Mutations at the interface of a nanobody with dihydrofolate reductase

The target was dihydrofolate reductase from Clostridium sp.

Target sequence: MNLIAVVDSNWGIGCHGGLLVNLPKDMAYFKEKTLNKIVVMGSKTVETFPNKTPLVNRINIVLTSRTEGFHEDFLLYHSIDSLIAALKVYPSEDIFIIGGESIYTQLLPYCHRAFITKIDGFYEADRHFPSLDKMSEWSLVESIPFMDNNIHCSFCQYDKIK

Starting nanobody (both chains numbered sequentially): QVQLVESGGGLVQAGGSLRLSCAASGSIVSKYPMGWYRQAPGKQRELVAAIFTNDNKYYADSVKGRFTLSRDNAKNTVYLQMNSLKPEDTAVYYCNVLQFSNYWGQGTQVTVSS

All structures and outcomes here were computed, and no affinity was measured.

1. The first mutation, Y58->W, replaced a CDR2 tyrosine lying against target N36, I38 and I59. It was predicted to strengthen binding, and the mutant became the parent. Tryptophan kept those contacts and added a hydrogen bond to the N36 backbone, which probably accounted for the gain.

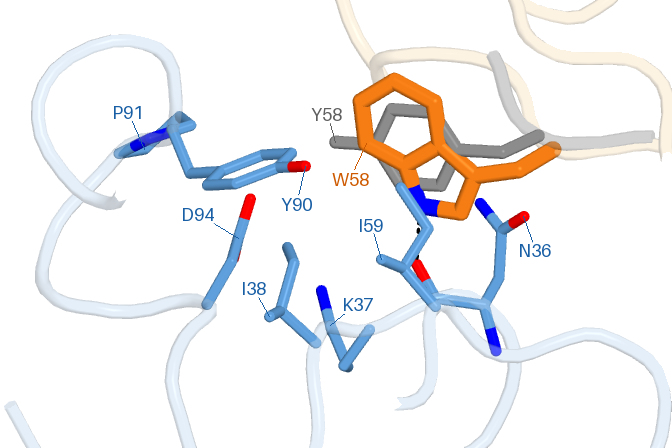
Y58->W near target N36, I38 and I59, with the old side chain gray, the new one orange and target residues blue. Throughout, dashed lines are the polar contacts of just the one model drawn; a bond that most other predictions lack is treated as absent in the text.

2. Y32->H and P33->V in CDR1 accompanied L98->V and Q99->K in CDR3. Y32 had no stable contact, and P33 grazed target E72, D73 and L75. L98 and Q99 met target L75, and Q99 also hydrogen-bonded to the L76 backbone. Predicted binding was far weaker. Both valines reached L75, but K99 lost the hydrogen bond, one possible cause among four mutations.

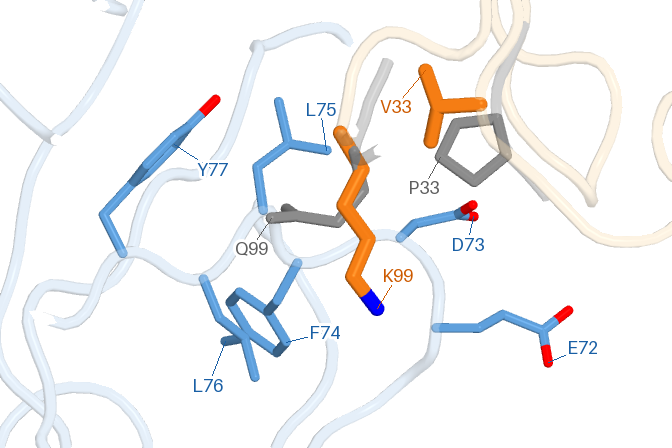
Q99->K and P33->V beside target E72, D73, L75 and L76.

3. Four CDR2 mutations were combined: F52->M, N54->S, N56->D and K57->T. F52 had rested on target I59 and D73, while the others only brushed D73, V56 or N57. The mutant outperformed the parent in silico and replaced it. M52 preserved the phenylalanine's contacts, S54 made a backbone hydrogen bond to target D73, and D56 hydrogen-bonded to target N57. These polar contacts may have helped, although none was tested in isolation here.

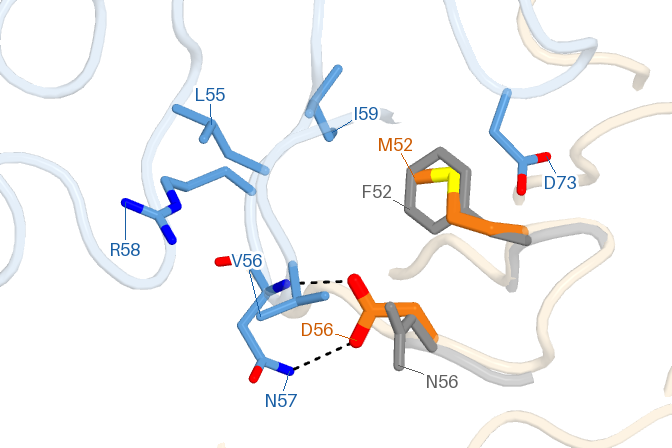
N56->D and F52->M with target V56, N57, I59 and D73.

4. D56->G removed the side chain that met target V56 and hydrogen-bonded to N57. Predicted binding was about the same, and the parent was retained. Glycine hardly reached N57, and a salt bridge from binder D61 to target K37 disappeared, while binder W58 gained contact with K37. The aspartate's bonds apparently contributed little overall, perhaps because water could satisfy the same groups.

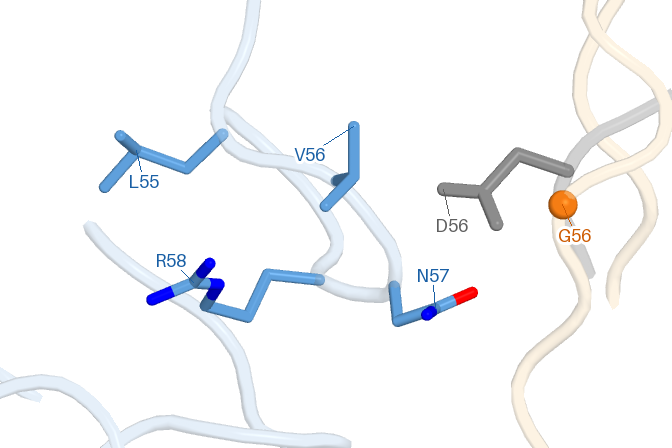
D56->G next to target V56, N57 and R58.

5. T53->Y in CDR2 was paired with Q99->I in CDR3. T53 had hydrogen-bonded to target E72 and D73, and Q99 to the L76 backbone. The mutant was predicted to bind far more weakly and could not be placed reliably on the target. Tyrosine may have been too bulky, and isoleucine cannot form a side-chain hydrogen bond, but the two effects were inseparable.

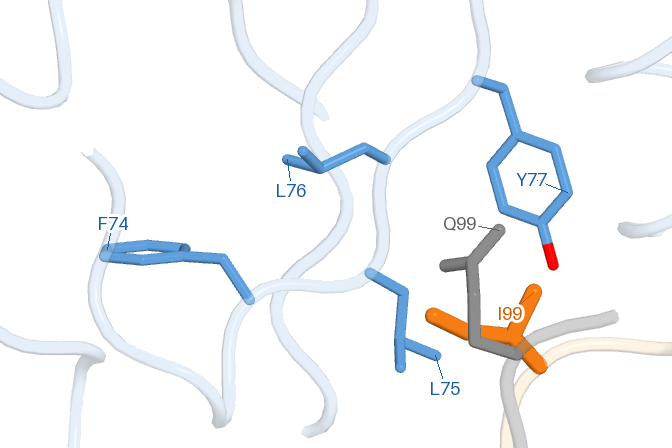
Q99->I, superimposed on the parent's pose, near target L75, L76 and Y77.

6. Y59->V altered a CDR2 residue with a backbone hydrogen bond to target N36. The mutation left predicted binding essentially unchanged and was not kept. Valine made no persistent contact, suggesting that both the bond and the aromatic ring were dispensable.

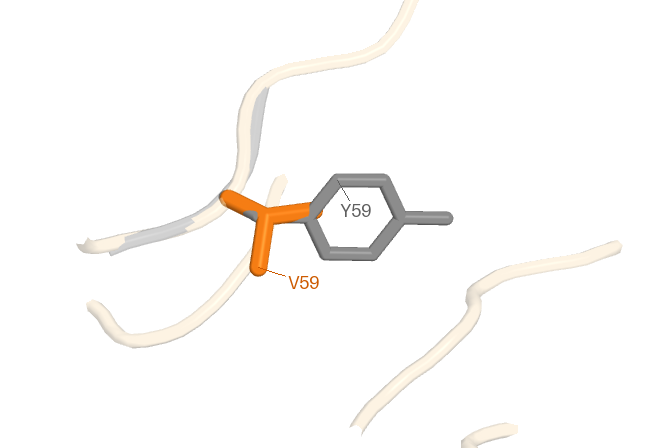
Y59->V, with no target residue close enough to be drawn.

7. K31->I replaced a CDR1 lysine that only grazed target E72. It was predicted to weaken binding greatly, and no dependable pose emerged. So marginal a contact did not explain the result, although attraction to the acidic E72 and D73 or an influence on loop shape may have been lost.

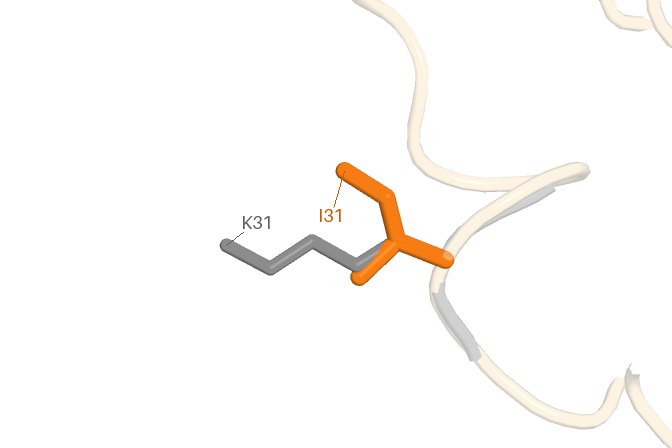
K31->I, superimposed on the parent's pose, with no target residue close enough to be drawn.

8. S54->A in CDR2 and L98->F in CDR3 changed residues that had, respectively, made a backbone hydrogen bond to target D73 and leaned on L75. The mutant underperformed badly in silico, and its placement was uncertain. Alanine retains the backbone groups, so crowding by phenylalanine was plausible, but an effect of the missing serine hydroxyl could not be excluded.

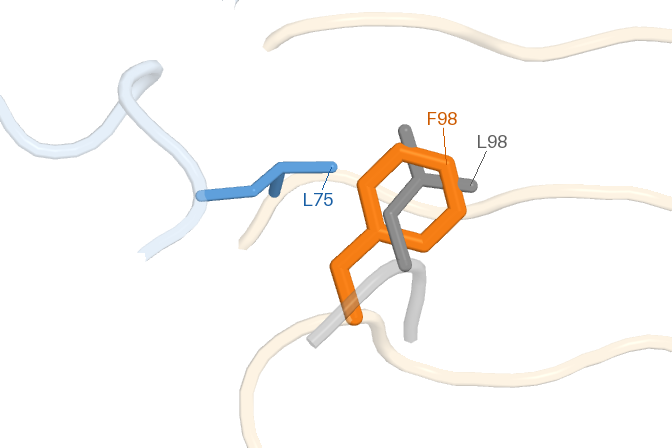
L98->F, superimposed on the parent's pose, beside target L75.

9. M52->R exchanged the CDR2 methionine contacting target I59 and D73. Predicted binding was much weaker. Arginine hydrogen-bonded to the backbone of target R58 and still touched D73, but formed no salt bridge with it. A site that had accepted phenylalanine and methionine probably accommodated a positive charge poorly.

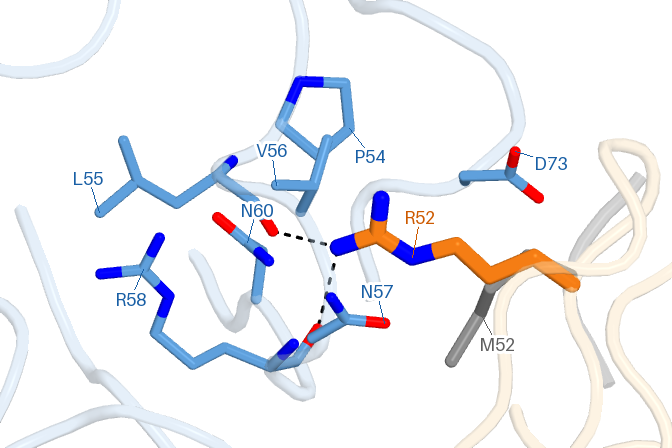
M52->R among target N57, R58 and D73.

10. T57->I changed a CDR2 residue at the fringe of target N57. The mutant was predicted to bind about as tightly as the parent, which was retained. Isoleucine found no lasting partner, and hydrogen bonds from binder D56 to target N57 and binder Y59 to target N36 were lost. As in mutants 4 and 6, these bonds seemed expendable.

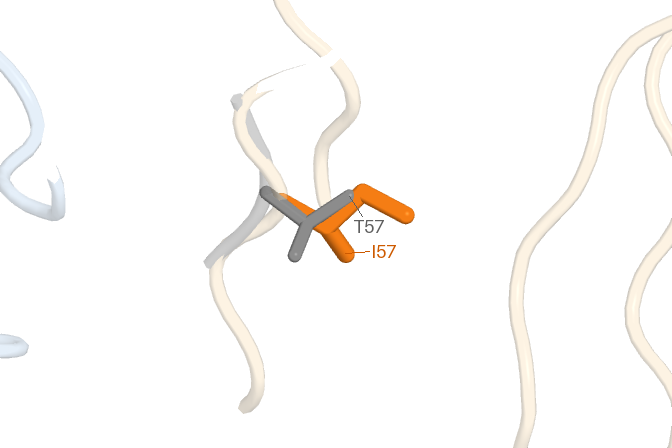
T57->I, with no target residue close enough to be drawn.

11. D56->W and W58->L were made together in CDR2. D56 had engaged target V56 and N57, while W58 covered N36, I38, I59 and Y90 and hydrogen-bonded to the N36 backbone. Predicted binding was stronger, and this mutant became the parent. W56 spread across target N36, N57 and R58, hydrogen-bonding to N57, whereas L58 kept only N36 and I59. The broad indole surface may have outweighed the losses, which included the salt bridge from binder D61 to target K37, but credit belonged to the pair.

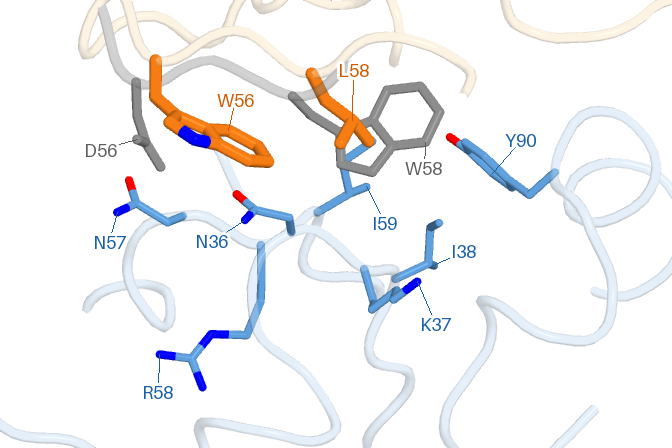
D56->W and W58->L against target N36, N57, R58 and I59.

12. P33->F in CDR1 and L58->V in CDR2 replaced residues resting on target D73 and on N36 and I59, respectively. The pair was predicted to weaken binding sharply, leaving no credible pose. Phenylalanine might have crowded the interface or disturbed the loop, or valine might have been too short to reach its partners.

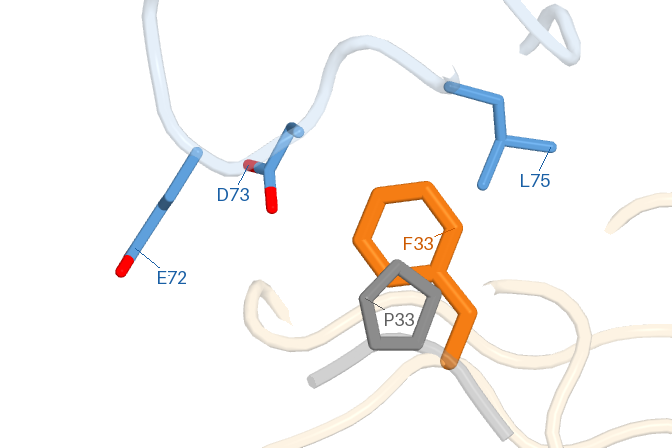
P33->F near target E72, D73 and L75.

13. M52->I and T53->V in CDR2 were combined with L98->Y and F100->Y in CDR3. M52 had touched target D73, T53 had contacted E72 and hydrogen-bonded to D73, L98 had met L75, and F100 had lain on Y77 and A86. The mutant was predicted to bind much more weakly. The pose shifted: Y98 reached target I38, I59, L75 and Y90, but Y100 disengaged, V53 lost the hydroxyl's bond to D73, and framework Y37 and L47 left target V89. The new contacts seemingly could not compensate for those displaced.

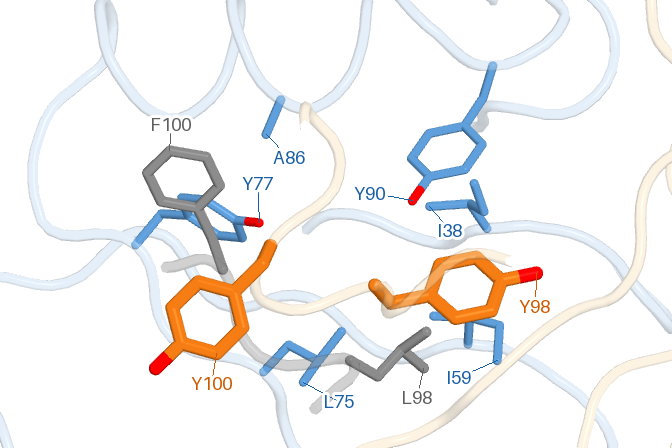
L98->Y and F100->Y with target I38, I59, L75, Y77, A86 and Y90.

14. K31->R, S54->E, L58->F and F100->Y spanned all three CDRs. K31 and S54 had skimmed target E72 and D73, L58 had met N36 and I59, and F100 had contacted Y77 and A86. The mutant underperformed the parent in silico. Contacts offered little explanation, since F58 added target I38 and Y100 kept the phenylalanine's partners. Repulsion between binder E54 and target D73 was one possibility.

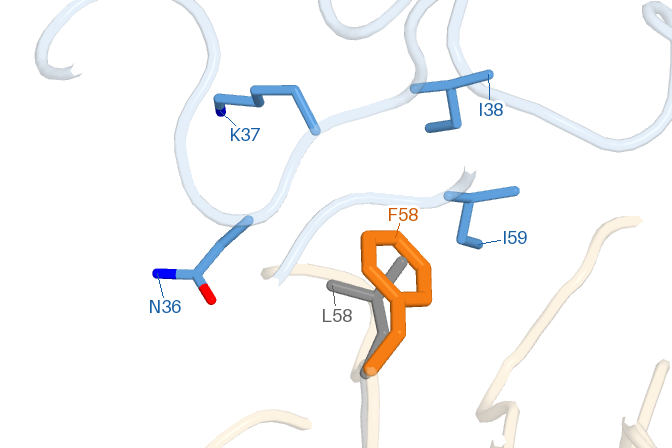
L58->F beside target N36, I38 and I59.

15. W56->Y in CDR2 accompanied Q99->L in CDR3. W56 had covered target N36, N57 and R58, while Q99 had met L75 and hydrogen-bonded to the L76 backbone. Predicted binding was far weaker, with no reliable pose. Because position 56 had tolerated even glycine in an earlier parent, losing the glutamine was the likelier cause, though unproven.

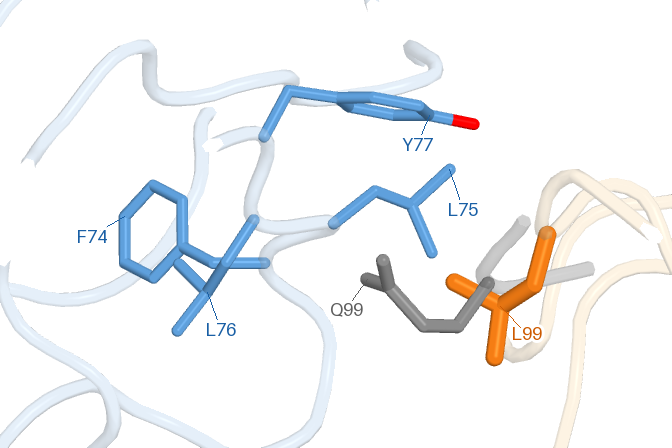
Q99->L near target L75, L76 and Y77.

16. L98->P replaced the CDR3 leucine lying against target L75. Predicted binding changed little, and the parent was retained. P98 still met L75, now joined by binder P33, while binder Q99 lost its contacts with target L76 and binder F100 left A86. The added packing may have offset these losses, and the bond to L76 was apparently not essential.

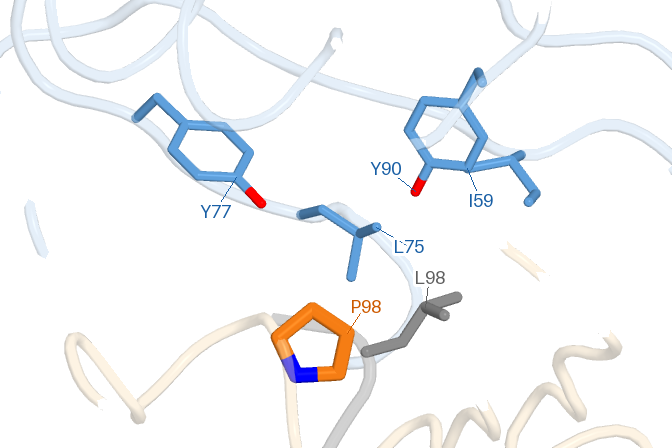
L98->P with target I59, L75, Y77 and Y90.

Mutant 11 was the best design and was predicted to bind far more tightly than the starting nanobody. It carried F52->M, N54->S, N56->W, K57->T and Y58->L.

Final sequence: QVQLVESGGGLVQAGGSLRLSCAASGSIVSKYPMGWYRQAPGKQRELVAAIMTSDWTLYADSVKGRFTLSRDNAKNTVYLQMNSLKPEDTAVYYCNVLQFSNYWGQGTQVTVSS

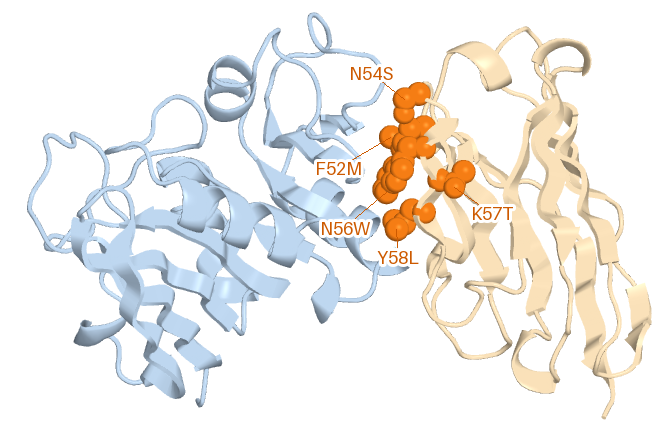
The final complex, with the target pale blue, the binder pale orange and side chains differing from the start as orange spheres.

The predictions favored a binder spanning three parts of this target. In CDR2, they favored tryptophan at 56 paired with leucine at 58 over target N36, N57, R58 and I59, an uncharged, hydrophobic residue at 52, and a small hydroxyl-bearing T53 beside target E72 and D73. In CDR3, leucine or proline at 98, glutamine at 99 and phenylalanine at 100 suited the target strand from L75 to Y77. Framework Y37, Q44 and L47 completed the interface at target K88, V89 and Y90.

Binder positions 57 and 59 tolerated the substitutions tested, whereas isoleucine at 31 and arginine at 52 were each strongly disfavored. On weaker evidence, drawn only from combined mutations, the predictions also argued against replacing P33, T53 or Q99, placing an aromatic residue at 98, or putting an acidic one at 54 beside target D73.